The starting design is a 73-residue helical minibinder aimed at the chi subunit of DNA polymerase III from Marinimicrobium.

Target sequence: MNRIDFYILPSDAPEARWHFVGRLADKAARLGHRVLIAVDNAEQAQALDEHLWAQPEDSFLPHRRLGDTDAPAAAVEITDSEQCGDHRDVLINLRTAVPSHFEQFERLAEVVIQAPEVLKTTREHFSFYKSRGYPVRHQQL

Starting sequence: RRRVEERFSPEEVEAVINHVLALFVLSGEGAEERDSLSLAELRAMARRVIEEMSDEEFRAFLREAEEQQRRIL

Folding the sequences together gives this model.
Amino acid sequence: MNRIDFYILPSDAPEARWHFVGRLADKAARLGHRVLIAVDNAEQAQALDEHLWAQPEDSFLPHRRLGDTDAPAAAVEITDSEQCGDHRDVLINLRTAVPSHFEQFERLAEVVIQAPEVLKTTREHFSFYKSRGYPVRHQQL
Amino acid sequence: RRRVEERFSPEEVEAVINHVLALFVLSGEGAEERDSLSLAELRAMARRVIEEMSDEEFRAFLREAEEQQRRIL
Repeated sequence: MNRIDFYILPSDAPEARWHFVGRLADKAARLGHRVLIAVDNAEQAQALDEHLWAQPEDSFLPHRRLGDTDAPAAAVEITDSEQCGDHRDVLINLRTAVPSHFEQFERLAEVVIQAPEVLKTTREHFSFYKSRGYPVRHQQL
Repeated sequence: RRRVEERFSPEEVEAVINHVLALFVLSGEGAEERDSLSLAELRAMARRVIEEMSDEEFRAFLREAEEQQRRIL
């Protein structure tokens, strides 16, 4: 575990959150990283998956659900559980809980919008990482 | 009282404003009141905070802001 980043968006919109997640995942994949995106449940995983495929034609991000061997292999995968597969590189956390096993990743990203429930979750996660002495950074966008 | 823009560059002012906004998000103290504000209101609050800073305090926040800023991955 080398770094925990909080990306703080000026928007309160879930769509802005997912758009930024897509940009972050794409950048990481183009740099040769494997990316796991963690969400709370299957409904959120489906919504995120649909959002990423619905990007404008000038934007394309290959991705699949973690463990979906019927889909082509992809650097970017989405999970709705604590399972990480063989990911060890980039974790993008959209879960309300601190991810189990986050320490096995080189980098963890928390993506923050100005929605009250996300802000509350963010403060709990930030306090937890700081209290445990992890290398936490933040970036206001 | 001198305006912060007369003492520091626009880029420095924006960096410190953004750093204060991040601290508003991440700090639990007073969060309930701040969470009820619009982004425009939060930026106005952040500007009031930096206008109250001494030059030394502002430069300290600027160093913190620069240490926190990283390229996306």

The binder's first helix lays V25 and L26 against a greasy patch formed by the target's I8, L119 and F126. Nearby, the target's R123 pairs with binder D35 and hydrogen-bonds to the binder's backbone at F24, V25 and S27. Binder L39 rests on the target's P10 and Q114, while N18, A22 and Q68 meet the target strand carrying H138 and Q140. At the binder's tail, L73 leans on the target's L24 and A28.

Structures and outcomes alike are computed, with each effect coming from a comparison of predicted interfaces rather than an experiment. Every step edits the baseline, the best design so far, and is judged against it.

What happens with R34->I, R48->E and A65->G together? The combination is predicted to be harmful, and no reliable pose emerges. Binder R34 sits near the like charge of the target's R123, while R48 and A65 have no steady contact. Glycine can weaken a helix, but blame cannot be assigned among these edits.

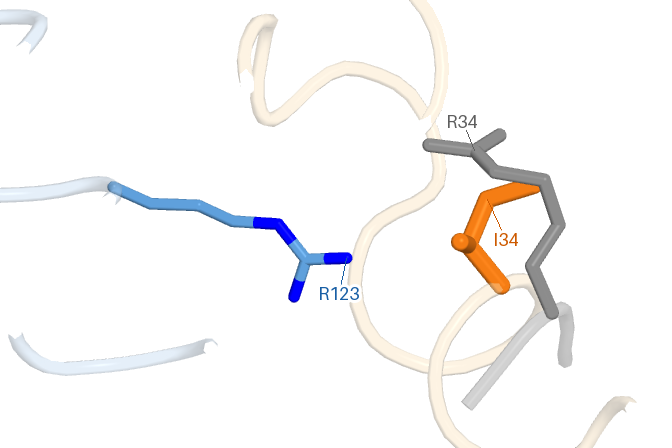
R34->I beside the target's R123, with the old side chain gray, the new one orange and target residues blue. Each close-up shows one of several predicted models, with close polar atoms joined by dashes; the text goes by what most predictions agree on, which may be fewer bonds.

How does I72->F fare in the binder's tail? It is predicted to be harmless, and the baseline stays. The isoleucine only grazes the target's Y7, L24, K27 and Q139, whereas the larger ring settles against the target's V90 and R107. Contacts along the binder's first helix come and go, with no net gain.

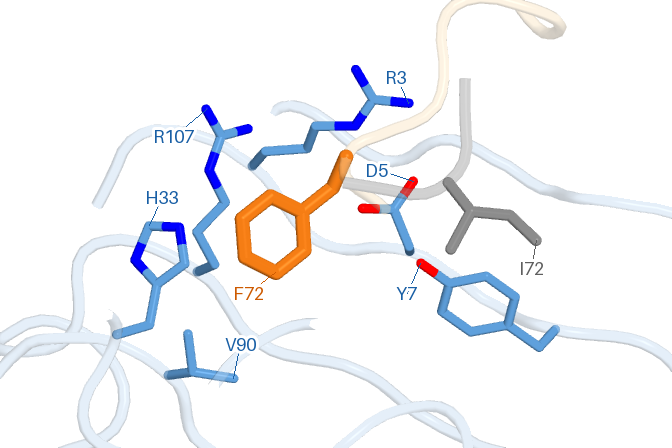
I72->F near the target's Y7, V90 and R107, with the old binder laid onto the new pose.

What about D35->F in the second helix? The calculation disfavors it and cannot place the binder with confidence. The aspartate forms a salt bridge with the target's R123, which an uncharged ring cannot do. Since this edit comes alone, it suggests that the charge pair helps hold the binder in position.

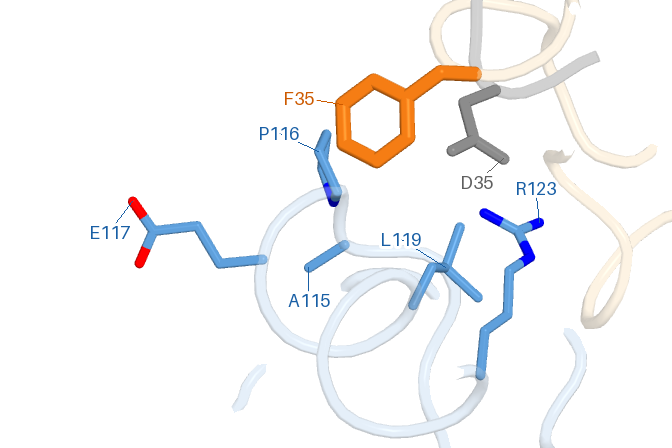
D35->F near the target's P116, L119 and R123, with the variant laid onto the earlier pose.

What do S27->F and L39->I do as a pair? They are predicted to be harmful, leaving the binding mode uncertain. Binder S27 offers its backbone to the target's R123, and L39 lies against the target's P10 and Q114. A bulky ring might distort the loop, or isoleucine's branching might spoil the fit; either could be responsible.

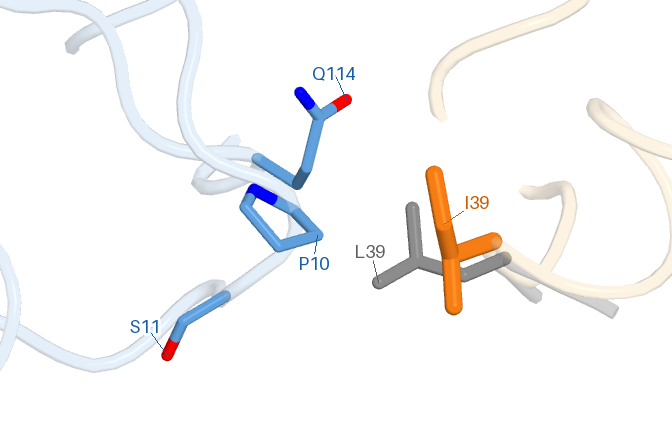
L39->I beside the target's P10, S11 and Q114.

How are L26->Q, Q68->D and I72->L received? The set is disfavored by the calculation, with no dependable pose. Binder L26 nestles among the target's I8, F126 and H138, Q68 bonds to the backbone of that same histidine, and I72 makes only light contact. Putting polar glutamine into a greasy patch is a plausible cause, though it is not tested alone.

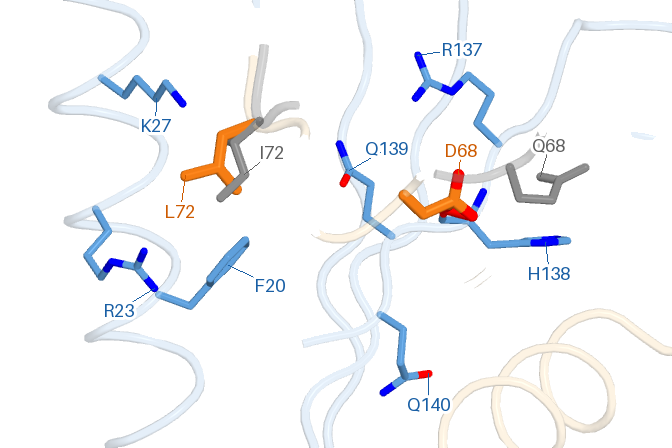
I72->L and Q68->D near the target's F20, K27, H138 and Q140.

What does R70->Q do in the fourth helix? The edit is predicted to be harmless. The arginine has no steady partner, while the glutamine's backbone bonds to the target's Q139. Other contacts appear, but binder V25 loses the target's L119 and binder L39 loses the target's Q114. The baseline is unchanged.

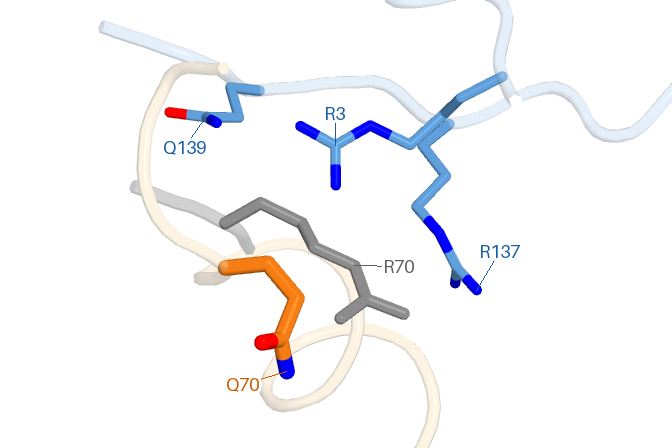
R70->Q near the target's R3, R137 and Q139.

And F24->L in the first helix? The calculation is indifferent, so it is not kept. Binder position 24 loses its backbone bond to the target's R123, while binder H19, L21 and L23 pick up contacts with the target's H138 or Q140. Neither that bond nor the aromatic ring seems essential.

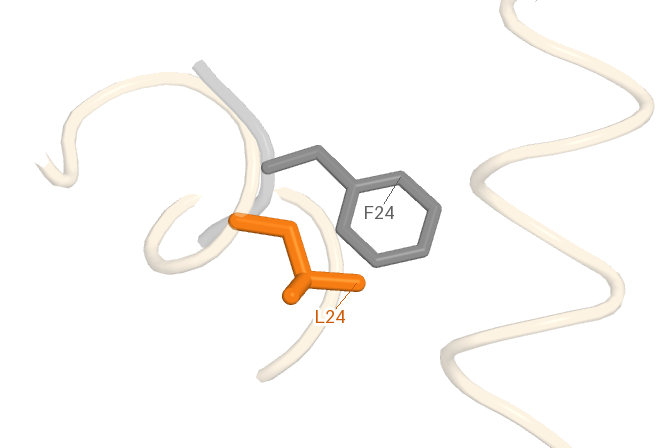
F24->L, with no target residue close enough to draw.

Does E14->Q make a difference? It is predicted to be harmless, and the baseline stands. Neither side chain has a steady contact with the target, so removing this charge from the binder's first helix plausibly matters little.

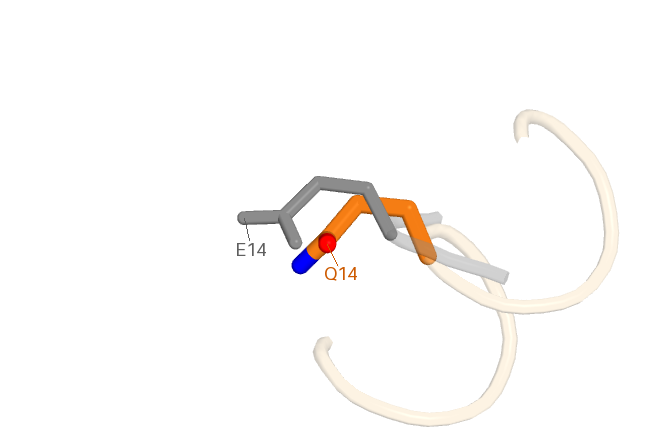
E14->Q, with no target residue within drawing range.

What comes of Q68->S? This edit is predicted to be helpful and joins the baseline. Serine keeps the hydrogen bond to the backbone of the target's H138 but gives up glutamine's packing against that residue. Binder H19 now touches the histidine and L26 reaches the target's F6, although the binder's backbone bonds from F24 and S27 to the target's R123 lapse. A shorter polar side chain may let the helices settle more comfortably, but similar shifts accompany neutral steps, so the contacts explain only so much.

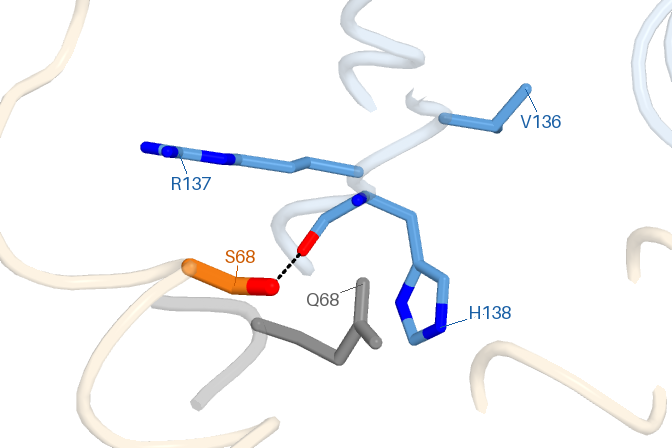
Q68->S beside the target's V136, R137 and H138.

How do L42->R and R71->G perform together? The pair is predicted to be harmless and is not adopted. Binder position 42 has no steady contact in either form, and position 71 only brushes the target, near R3 and Q139, before and after. The binder's I72 and L73 gain contacts with the target's L24 and F20, to no overall advantage.

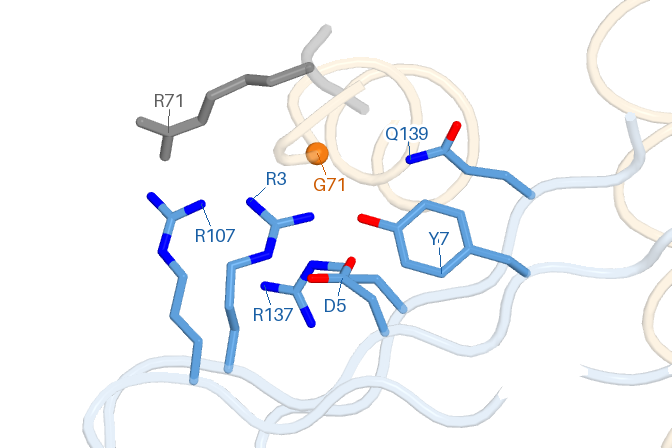
R71->G near the target's R3, Y7, R137 and Q139.

What is the effect of L21->V? The calculation disfavors it, and the pose becomes unreliable. Binder L21 hardly meets the target's Q140, so contacts do not explain this. Valine is shorter and less suited to helices, and may unsettle the helix that carries much of the interface.

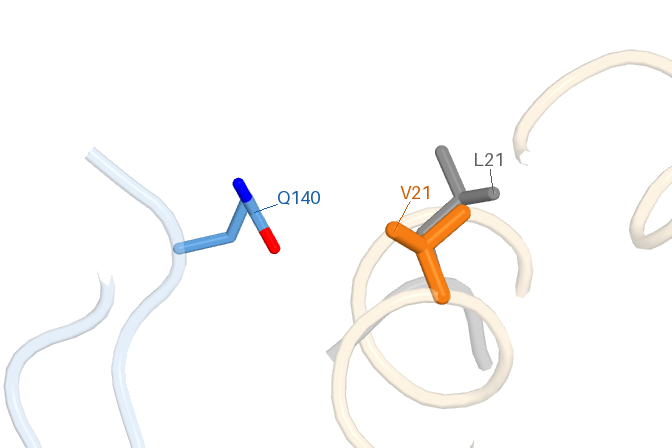
L21->V next to the target's Q140.

What follows from H19->M, R34->I and Q69->R? Together they are predicted to be harmful, with no trustworthy placement. Binder H19 rests on the target's H138, while R34 and Q69 have no steady contact in this baseline. R34->I has appeared in a disfavored set before, but again it has company.

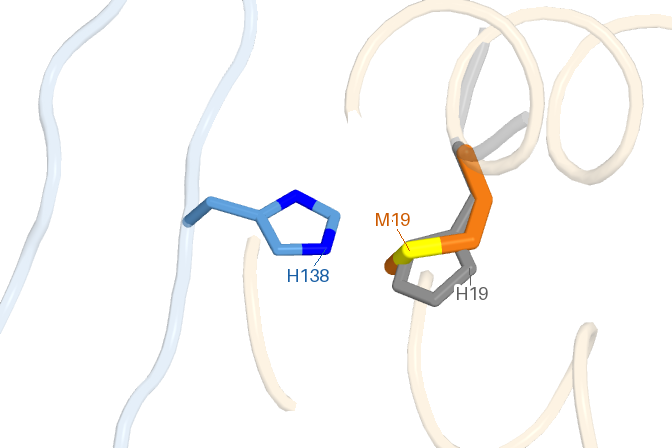
H19->M beside the target's H138, with the variant laid onto the earlier pose.

How does I72->V compare? It is predicted to be harmless, leaving the baseline as it is. Glancing contacts with the target's Y7 and Q139 give way to equally light ones with its R3, K27 and R107. At this stage, the position seems to accept hydrophobic side chains both larger and smaller than isoleucine.

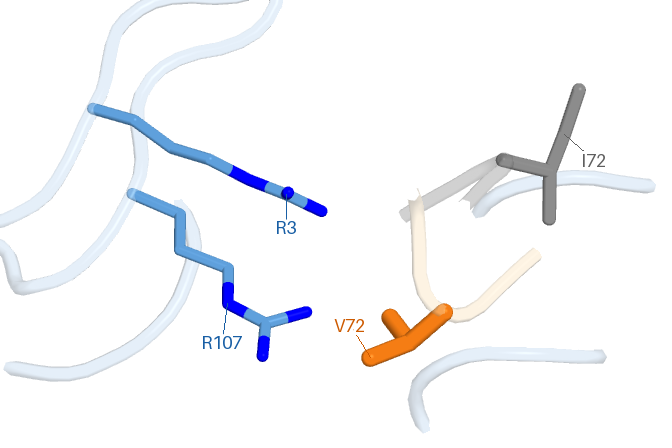
I72->V near the target's R3 and R107, with the old binder laid onto the new pose.

What about R2->S, H19->M and L23->K? The combination is favored by the calculation, and all three are carried forward. Binder position 2 stays clear of the target. Flexible M19 lies against the target's Q140, where histidine had met its H138, and K23 largely withdraws from the target's F126 and H138, which leucine had covered.

The first helix appears to reseat: binder N18, A22 and V25 gain the target's P10, I8 and L119, respectively, while binder S68 loses its bond to the target's H138. No single edit can take the credit, but methionine at 19 can evidently belong to a favored design.

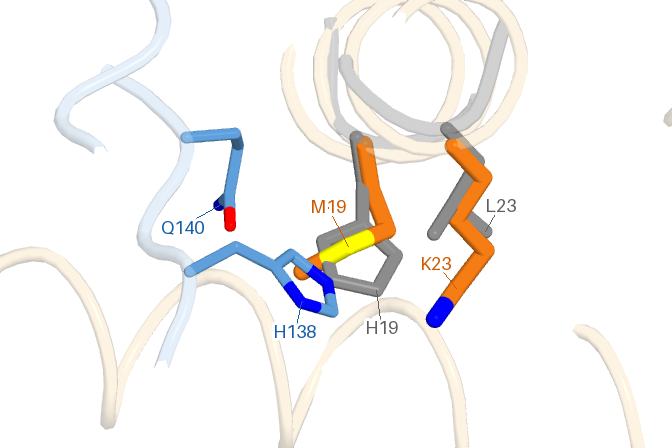
H19->M and L23->K near the target's H138 and Q140, with the old binder laid onto the new pose.

How do R34->I, E66->R and Q69->R fare on this baseline? They are predicted to be very harmful. Isoleucine removes the like-charge pairing with the target's R123, binder position 66 stays out of contact, and R69 only skims the target's Q140. Binder V25 also loses the target's T122. These modest changes do not account for so large a drop, and relieving an apparent repulsion is clearly no guarantee of a gain.

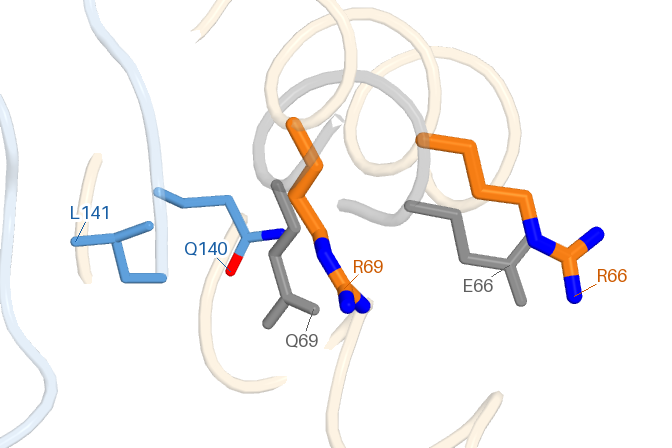
Q69->R and E66->R near the target's Q140 and L141.

What do R3->A, A65->G and R71->G bring? The calculation disfavors the set. Binder position 3 has no steady contact either way, but position 65 loses its backbone bond to the target's Q140. Binder R71, which now lies close to the target's R137, becomes a glycine with only faint contacts. Two glycines could loosen the fourth helix, though their effects are not separated here.

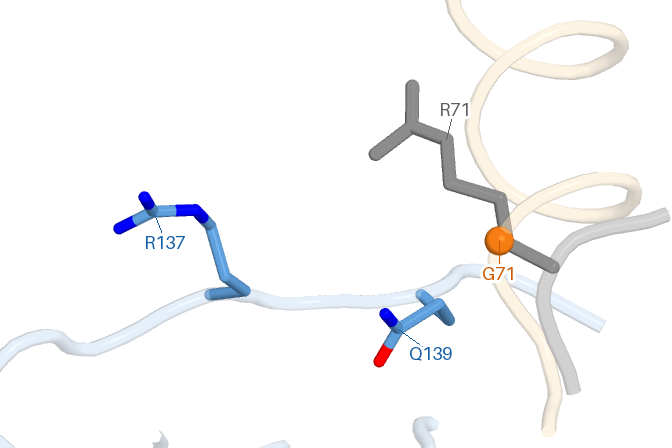
R71->G near the target's R137 and Q139.

What is the result of G28->D with L42->R? The pair is predicted to be helpful and enters the baseline. Binder position 28 stays at the fringe of the target's R123, although aspartate brings a complementary charge. Where L42 only grazed the target's Q114, the long, polar arginine hydrogen-bonds to its backbone. That bond is an appealing explanation, but neither edit is isolated, and R42 found no steady partner in an earlier setting.

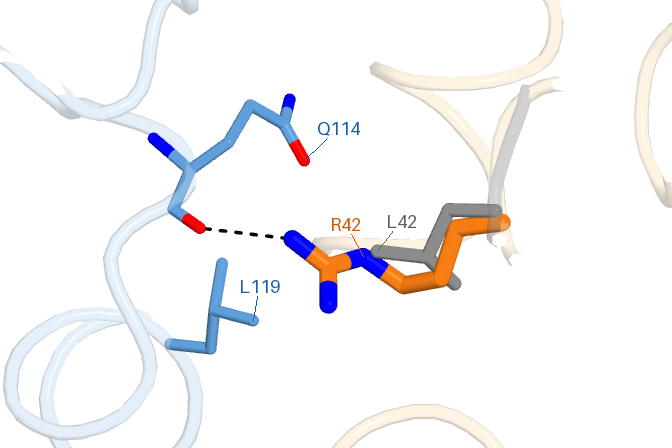
L42->R beside the target's Q114 and L119.

How do E5->D and R71->G turn out? The calculation strongly disfavors them. Binder position 5 has no steady contact before or after, while position 71 leaves the target's R137 and merely brushes its R3, D5, Y7 and R107. Binder S68 regains its bond to the target's H138, but binder A22, S27 and I72 lose their hold on the target's Q140, R123 and F20, respectively.

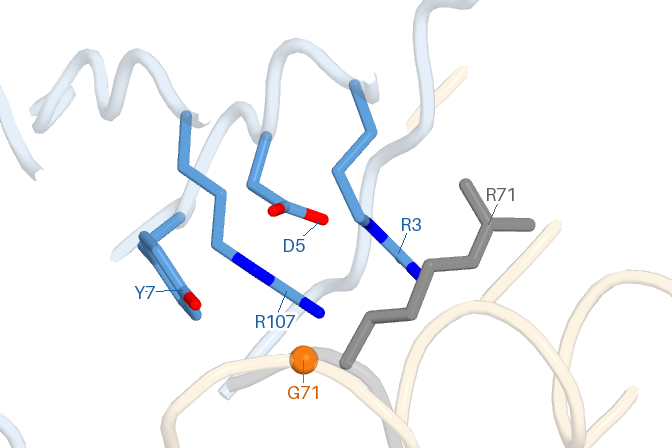
R71->G near the target's R3, D5, Y7 and R107, with the old binder laid onto the new pose.

And R71->G by itself? It is predicted to be very harmful, so it needs no help from E5->D to cause a large drop. The like-charge pairing with the target's R137 goes, but binder A22 and I72 again lose the target's Q140 and F20, and L73 loses its backbone bond to the target's Y7. Glycine may fray the helix end that positions the tail. The same edit was tolerated alongside L42->R on an earlier baseline, perhaps because the tail then sat differently.

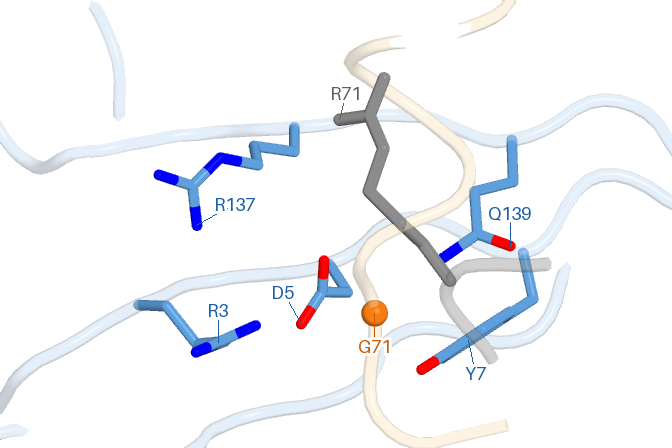
R71->G near the target's R3, Y7, R137 and Q139.

The best design overall carries R2->S, H19->M, L23->K, G28->D, L42->R and Q68->S. The calculation favors it over the start by a wide margin and models its interface with confidence.

Final sequence: RSRVEERFSPEEVEAVINMVLAKFVLSDEGAEERDSLSLAERRAMARRVIEEMSDEEFRAFLREAEESQRRIL

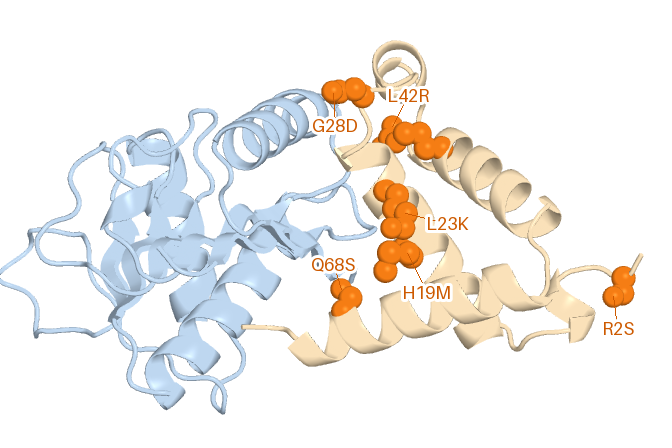
The final complex, with the target pale blue, the binder pale orange and side chains that differ from the start as orange spheres.

What does this target want from a binder? The predictions favor a hydrophobic center, with small A22 and larger V25 and L26 covering the target's I8, L119, T122 and F126. Beside it, they favor an acidic residue at binder position 35 to pair with the target's R123, which also bonds to the binder's backbone at V25 and S27. Binder L39 and R42 meet the target's Q114 through packing and a hydrogen bond, and M19 lies on the target's Q140, though these choices were only tested in groups.

At binder position 68, the predictions favor a small polar residue, and the serine ends up bonding to the target's Q139 and Q140. Hydrophobic I72 and L73 complete the interface against the target's Y7, F20, L24 and A28.

The clearest things to avoid, by these predictions, are an aromatic ring in place of binder D35, valine in place of L21 and, with the tail seated as it is here, glycine in place of R71. Every set containing R34->I or A65->G is also disfavored, though neither edit was tried alone. A residue with little contact, or one beside a like charge, may still be worth keeping.